A nanobody against a bacterial nucleotidyl transferase domain

A proline in a helical stretch, flanked by a phenylalanine and a glutamate, is the landmark of this site on a bacterial polymerase nucleotidyl transferase domain-containing protein. The binder is a nanobody, numbered sequentially along its chain and not by an antibody scheme. All structures and outcomes described here come from computation, and none has been measured experimentally.

Target sequence: MKQASSLGKSRPKVSVLDFTFDEIREFLAAGLKNRNVEKAYIAGSVASGGAGAWSDIDLVVIKKTATPFPERPFEFVGLFDLGVPLDILVYTPEEIARMDANPTAFWRDVQKKWVRIV

Starting nanobody: QVQLVESGGGVVQPGRSLRLSCAASGSIDNIYSMGWYRQAPGKQRELVASISADDGSTNYADSVKGRFTISRDNSKNTMYLQMNSLKPEDTAVYYCYAYHVYYEGDIEVGNSFYWGQGTQVTVSS

This is the structural model for those sequences.
């Protein structure tokens, strides 16, 4: 959950820095269990080791689904219980194949140092 | 960035009403949907109500249908949850959310949930 900062505090009450990488990985993997997730990755600064106090967890999930892209993350809202900001991108295998064939700068960057967790 | 501030929570007797407000500020032009979740102690966060920015359509959890009404005042960038006929089971921290989707060309490349800090609703018998 991204907490609203009202006064420009120097760090949030709950931060990625309050957890080890393994604690984050285990929490996310448990929340993805039994949801037909084919693969999942932690990306961004948490995966690369450059996270600061205000960093988000970037989670990429690959699963077959007929759900439109904007609706897909609602299945995983329970993951916000960790209390850390979380960006959840859910792609189908077909979408991944298309992005791999013609990657944008976004797709190239997200894959650079990501870590598979499912 | 979007900032969300809830207000209107409190302690009330069963059968009474409360009205929650969620004031949104910041970059609100690309909101896909807004709504309310709640979380009781020891329970998972659950959807209470949502409203689509697109067409204003609403959705409600079965446990609140007929008792709660979500609405939005676009002139004030404020969303409301009218909670009637409150029950002890409605006791929870209520969170408003705003949900953005971002595109790069035709490809959806990101999304953001923005959450308020929560407001406590307690219905004591």

The proline is the target's Pro70. At the start, the binder's Tyr32 in CDR1 rests on it and hydrogen bonds to the target's Glu71. The binder's CDR3 spreads over Phe69, Pro70, Pro73, Phe74 and Phe106, while its framework meets Val77, Phe80 and Asp81. Each trial edits the current lead, initially this design, and is compared with it.

The first trial puts tyrosine in place of Ser112 and tryptophan in place of Tyr114, both in CDR3. The serine grazes the target's Asp87, and the old tyrosine has no steady contact. The ranking is essentially unchanged, and neither edit is kept. Tyr112 only brushes the target's Asp56 and Trp114 finds no partner, so the added bulk seems to go unused.

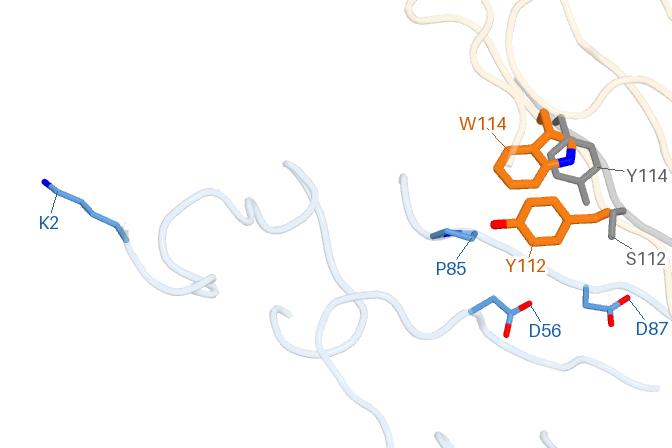
Tyrosine in place of Ser112 and tryptophan in place of Tyr114 near the target's Asp56, Pro85 and Asp87, with old side chains gray, new ones orange and target residues blue. Here and below, any dashes link polar atoms that lie close in one sampled model; some don't hold up in repeat predictions, and the text doesn't count them.

The second trial tests isoleucine in place of Val101 and serine in place of Phe113, also in CDR3. The valine lies against the target's Pro70, and the phenylalanine against Pro73, Phe74, Val77 and Phe80. Predicted affinity falls sharply, and no reliable binding mode emerges. A small polar serine probably cannot cover this hydrophobic patch, although the isoleucine may share the blame.

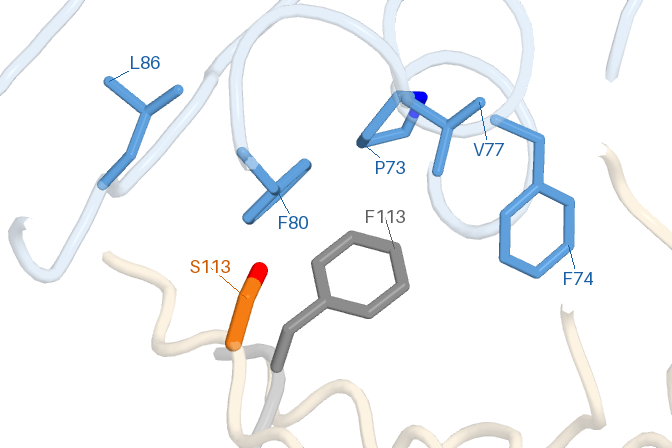
Serine in place of Phe113, with the target's Pro73, Phe74, Val77 and Phe80.

The third trial introduces glutamine in place of Tyr99 and proline in place of Glu108 in CDR3. The tyrosine hydrogen bonds to the backbone of the target's Pro70 and covers Pro70, Pro73 and Phe74, while the glutamate leans on Phe69 and Pro70. This design ranks far higher and becomes the current lead. Gln99 keeps the hydrogen bond, and Pro108 sits on Phe69, with a backbone hydrogen bond to the target's Tyr91. The binder's Asn111 trades a hydrogen bond to the backbone of Ile88 for bonds to the backbone of Phe69 and Pro70. The slimmer glutamine may make room for this, and proline may stiffen the loop, but their contributions cannot be separated.

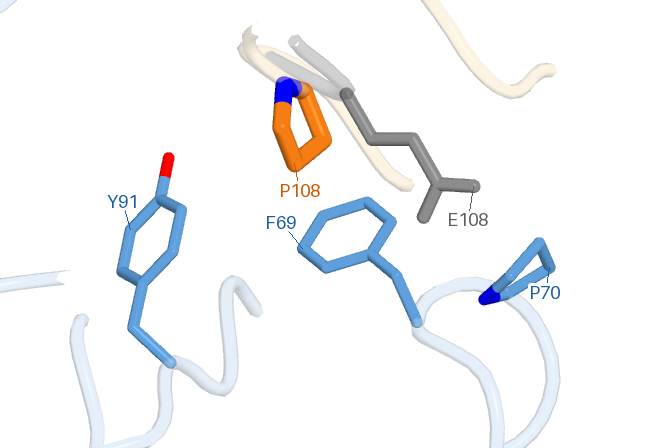
Proline in place of Glu108, with the target's Phe69, Pro70 and Tyr91.

The fourth trial has tryptophan in place of Gln99 and leucine in place of Ile107. The glutamine bonds to the backbone of the target's Pro70, and the isoleucine, in CDR3, touches the target's Met99. The pair is predicted to impair binding severely, leaving the nanobody without a convincing placement. The large indole may crowd the space beside Pro70, though the leucine could also matter.

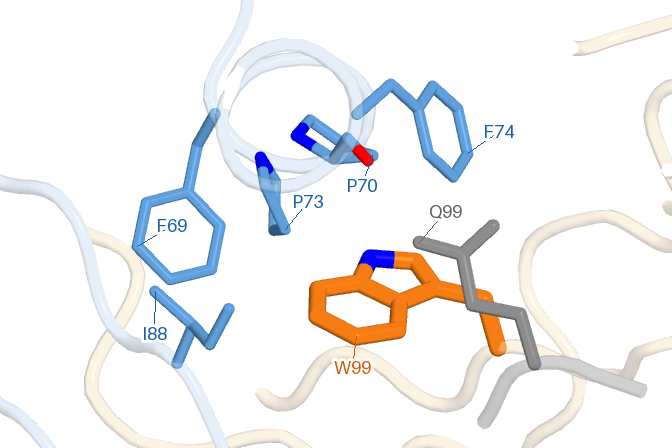
Tryptophan in place of Gln99, with the target's Phe69, Pro70, Pro73 and Phe74.

The fifth trial again uses tryptophan in place of Gln99, the partner of the target's Pro70, now with tyrosine in place of Val109, a CDR3 residue resting on the target's Phe106. The design ranks far lower, and its position on the target is uncertain. Tryptophan is the common suspect in these two trials, but it is never tested alone, and the tyrosine adds bulk of its own.

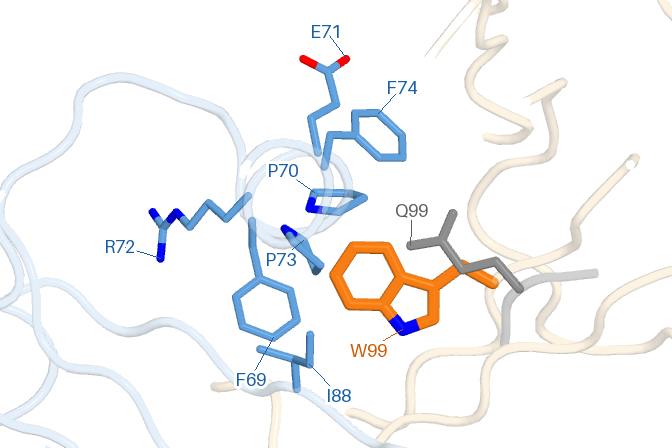
Tryptophan in place of Gln99, with the target's stretch from Phe69 to Phe74.

The sixth trial makes a single edit, phenylalanine in place of Asn111. This CDR3 asparagine hydrogen bonds to the backbone of the target's Phe69 and Pro70 and nestles against Phe69 and Pro73, while its own backbone bonds to Asp87 and Ile88. Predicted affinity drops steeply, with no dependable model of the complex. Although the surroundings look hydrophobic, the position probably needs a compact amide to satisfy the target's backbone, which a phenyl ring cannot do.

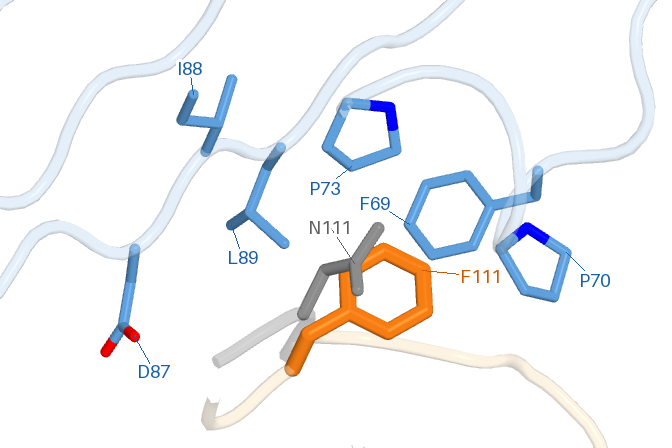
Phenylalanine in place of Asn111, with the target's Phe69, Pro70, Pro73, Asp87 and Ile88.

The seventh trial tries histidine in place of Tyr103, a CDR3 residue that only skims the target's Phe69 and Pro70. Predicted binding stays about level, and the current lead stands. The histidine makes no lasting contact, and the binder's Trp115 picks up the target's Val77. The tyrosine appears to contribute little.

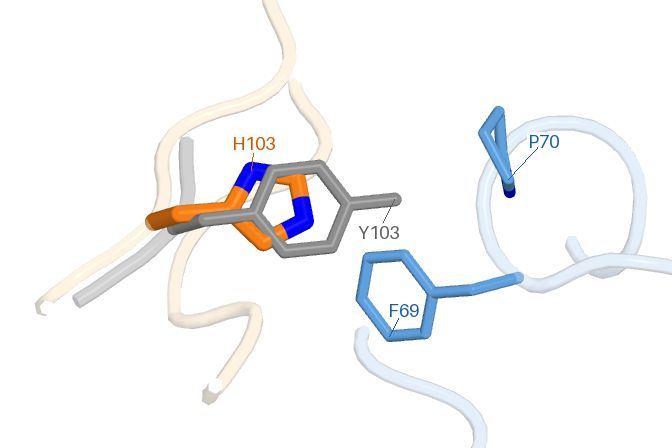
Histidine in place of Tyr103, with the target's Phe69 and Pro70.

The eighth trial combines glycine in place of Val101 with phenylalanine in place of Tyr103. The valine sits firmly on the target's Phe69 and Pro70, which the tyrosine scarcely reaches. The result ranks much lower. Neither new residue holds a contact, the nanobody shifts, and its Tyr32 and Asn111 lose their hydrogen bonds to the target's Glu71 and the Phe69 and Pro70 backbone, respectively. Since position 103 tolerates histidine, the likelier cause is glycine, which removes a hydrophobic support and loosens the loop.

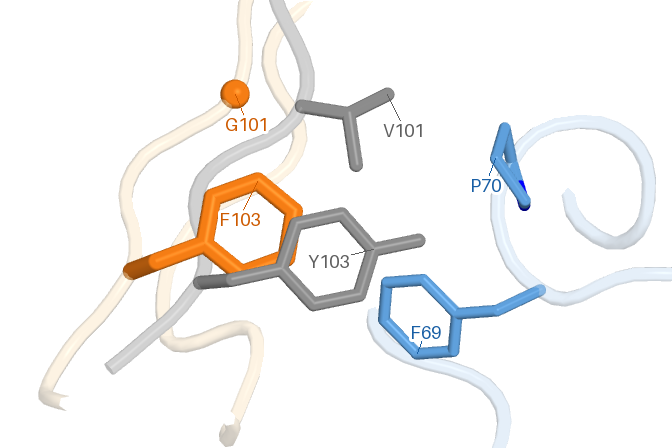
Glycine in place of Val101 and phenylalanine in place of Tyr103, with the target's Phe69 and Pro70.

The ninth trial places proline in place of Glu104, a CDR3 residue in faint contact with the target's Thr104 and Phe106. The edit is predicted to impair binding. Proline finds no steady partner, and although the binder's Ser112 gains a hydrogen bond to Asp87, its Tyr32 loses the one to Glu71. The ring may constrain the loop unfavorably at this point.

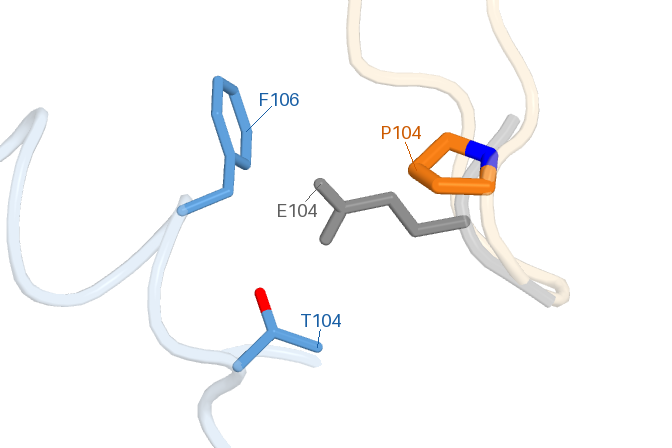
Proline in place of Glu104, with the target's Thr104 and Phe106.

The tenth trial tests aspartate in place of Gly110, where CDR3 passes lightly over the target's Phe69, Asp87 and Leu89. Predicted affinity rises, and this design becomes the current lead. The binder's Gln99 now touches Phe74, while its Tyr37 leaves Val77. The contacts do not explain the gain, since the new carboxylate lies near the like charge of Asp87. Replacing a flexible glycine may steady the loop enough to offset the repulsion.

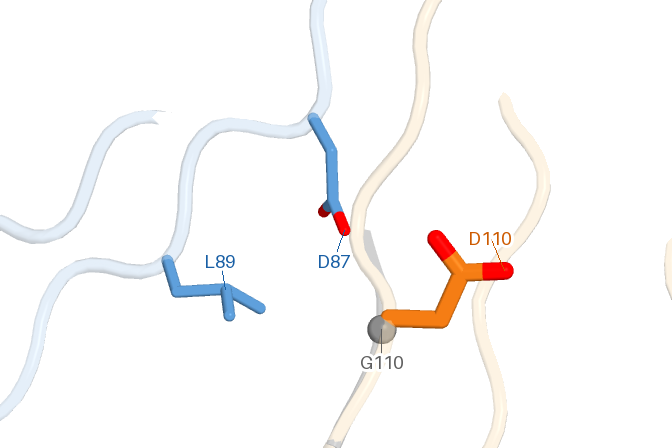
Aspartate in place of Gly110, with the target's Asp87 and Leu89.

The eleventh trial puts asparagine in place of Gln99 and arginine in place of Tyr103. The glutamine bonds to the target's Pro70 backbone and touches Phe74, while the tyrosine grazes Phe69 and Pro70. The variant ranks lower. Asn99 retains the hydrogen bond but misses Phe74, and Arg103 just brushes Phe69. Elsewhere, the binder's Arg45 gains a salt bridge to Asp81, but its Asn111 loses the backbone pairing with Ile88. The shorter amide may fit less well, though the arginine cannot be excluded as the cause.

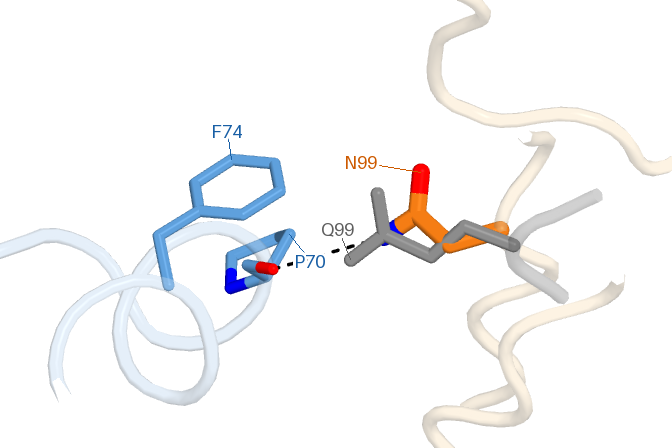
Asparagine in place of Gln99, with the target's Pro70 and Phe74.

The twelfth trial pairs phenylalanine in place of Tyr97 with leucine in place of Asn111. The tyrosine, in CDR3, makes only glancing contact with the target's Phe74, whereas the asparagine links Phe69 and Pro70 with Asp87 and Ile88. Predicted binding is far weaker, and no trustworthy arrangement is found. Leucine is close to asparagine in size but has no amide. Alongside the sixth trial, this suggests that polarity matters at position 111, although the edit at 97 is not tested separately.

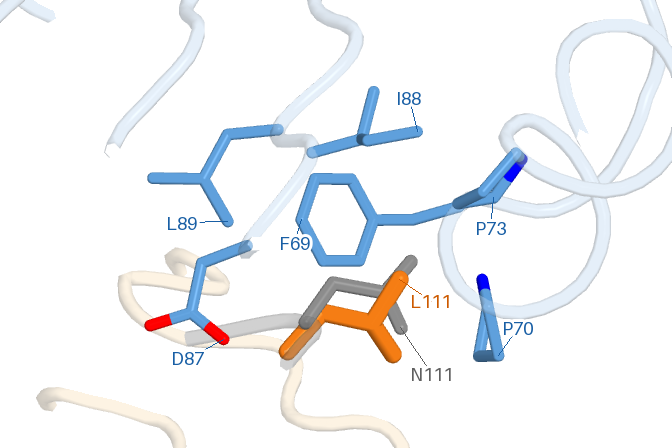
Leucine in place of Asn111, with the target's Phe69, Pro70, Asp87 and Ile88.

The thirteenth trial brings leucine in place of Ile31 in CDR1 and lysine in place of Ser52 in CDR2. Neither old residue has a steady hold on the target. The pair is predicted to improve binding and is carried into the current lead. Lys52 forms a salt bridge with the target's Glu71, Leu31 remains out of contact, and the framework's Gln3 settles against the target's Trp54. A long cationic side chain reaching an acid beyond the range of serine is the plausible explanation, though it is not isolated.

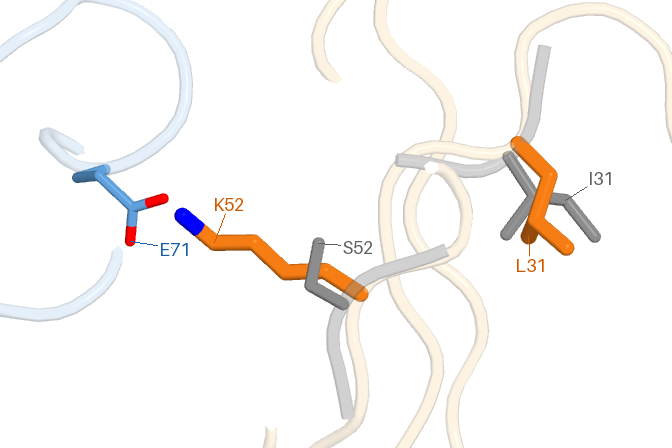
Lysine in place of Ser52 and leucine in place of Ile31, with the target's Glu71.

The fourteenth trial has serine in place of Asp29, a CDR1 residue with no stable contact, and glycine in place of Asp110, which lies near the target's Asp87. Predicted affinity falls. Ser29 has no partner, and Gly110 again skims the target's Phe69, Asp87 and Leu89. The binder's Gln3 leaves Trp54, and its Arg45 loses hydrogen bonds to Phe80 and Asp81. Despite the accompanying edit, this agrees with the tenth trial in favoring aspartate over glycine.

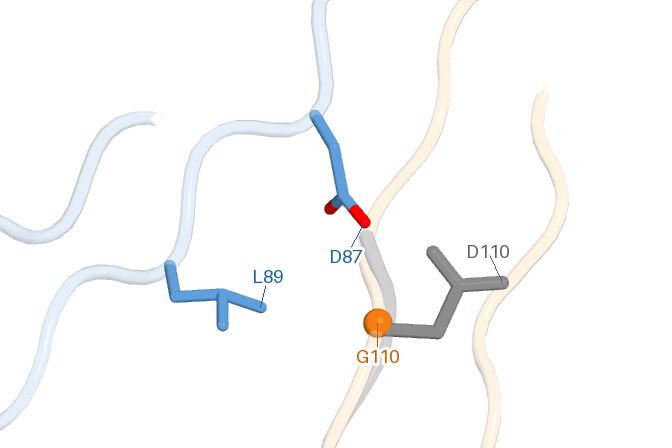
Glycine in place of Asp110, with the target's Asp87 and Leu89.

The fifteenth trial tries leucine in place of Val109, which rests on the target's Phe106. Conservative as it is, the edit ranks far lower. Leucine still meets Phe106, but in the binder's framework Tyr37 moves from Phe80 to Val77, Arg45 loses its bond to the Phe80 backbone, and Gln3 loses Trp54. The longer side chain may displace the loop and, with it, the body of the nanobody.

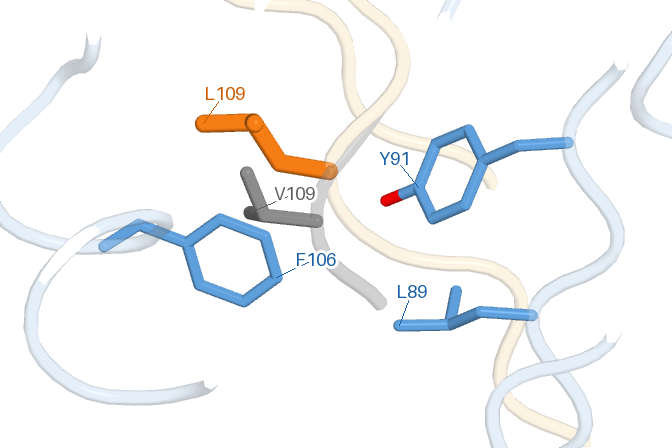
Leucine in place of Val109, with the target's Leu89, Tyr91 and Phe106.

The best design is therefore that of the thirteenth trial, which ranks far higher than the start and has a confidently predicted interface. It carries the edits to Leu31, Lys52, Gln99, Pro108 and Asp110.

Final nanobody: QVQLVESGGGVVQPGRSLRLSCAASGSIDNLYSMGWYRQAPGKQRELVASIKADDGSTNYADSVKGRFTISRDNSKNTMYLQMNSLKPEDTAVYYCYAQHVYYEGDIPVDNSFYWGQGTQVTVSS

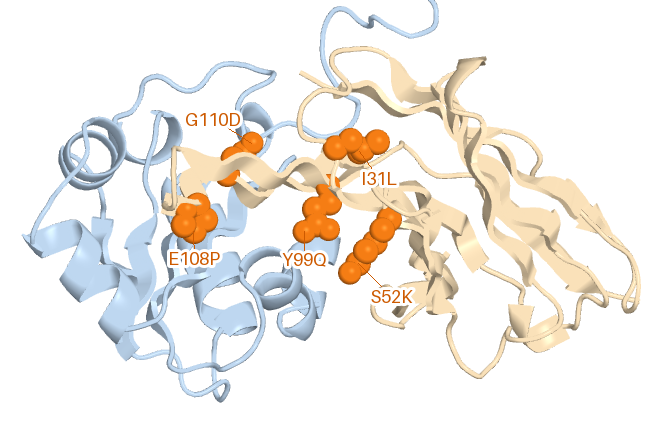
The final complex, with the target pale blue, the binder pale orange and side chains that differ from the start as orange spheres.

The predictions favor a closely fitted CDR3 around the target's Phe69 and Pro70. Amides at the binder's Asn111 and Gln99 satisfy the target's backbone, while compact hydrophobic residues, Val101 and Pro108, cover its rings. The binder's Phe113 supplies an aromatic face for Pro73, Phe74 and Phe80, and its Val109 suits Phe106. At the edges, the binder's Tyr32 and Lys52 offer the target's Glu71 a hydrogen bond and a positive charge, and framework residues Tyr37, Arg45 and Trp115 gather around Phe80. Aspartate is preferred to glycine at binder position 110, despite the neighboring acid.

On the binder, the predictions argue against hydrophobic replacements at 111, a larger residue at 109 and proline at 104. With less certainty, because these edits come in pairs, they also disfavor tryptophan or asparagine at 99, glycine at 101 and serine at 113.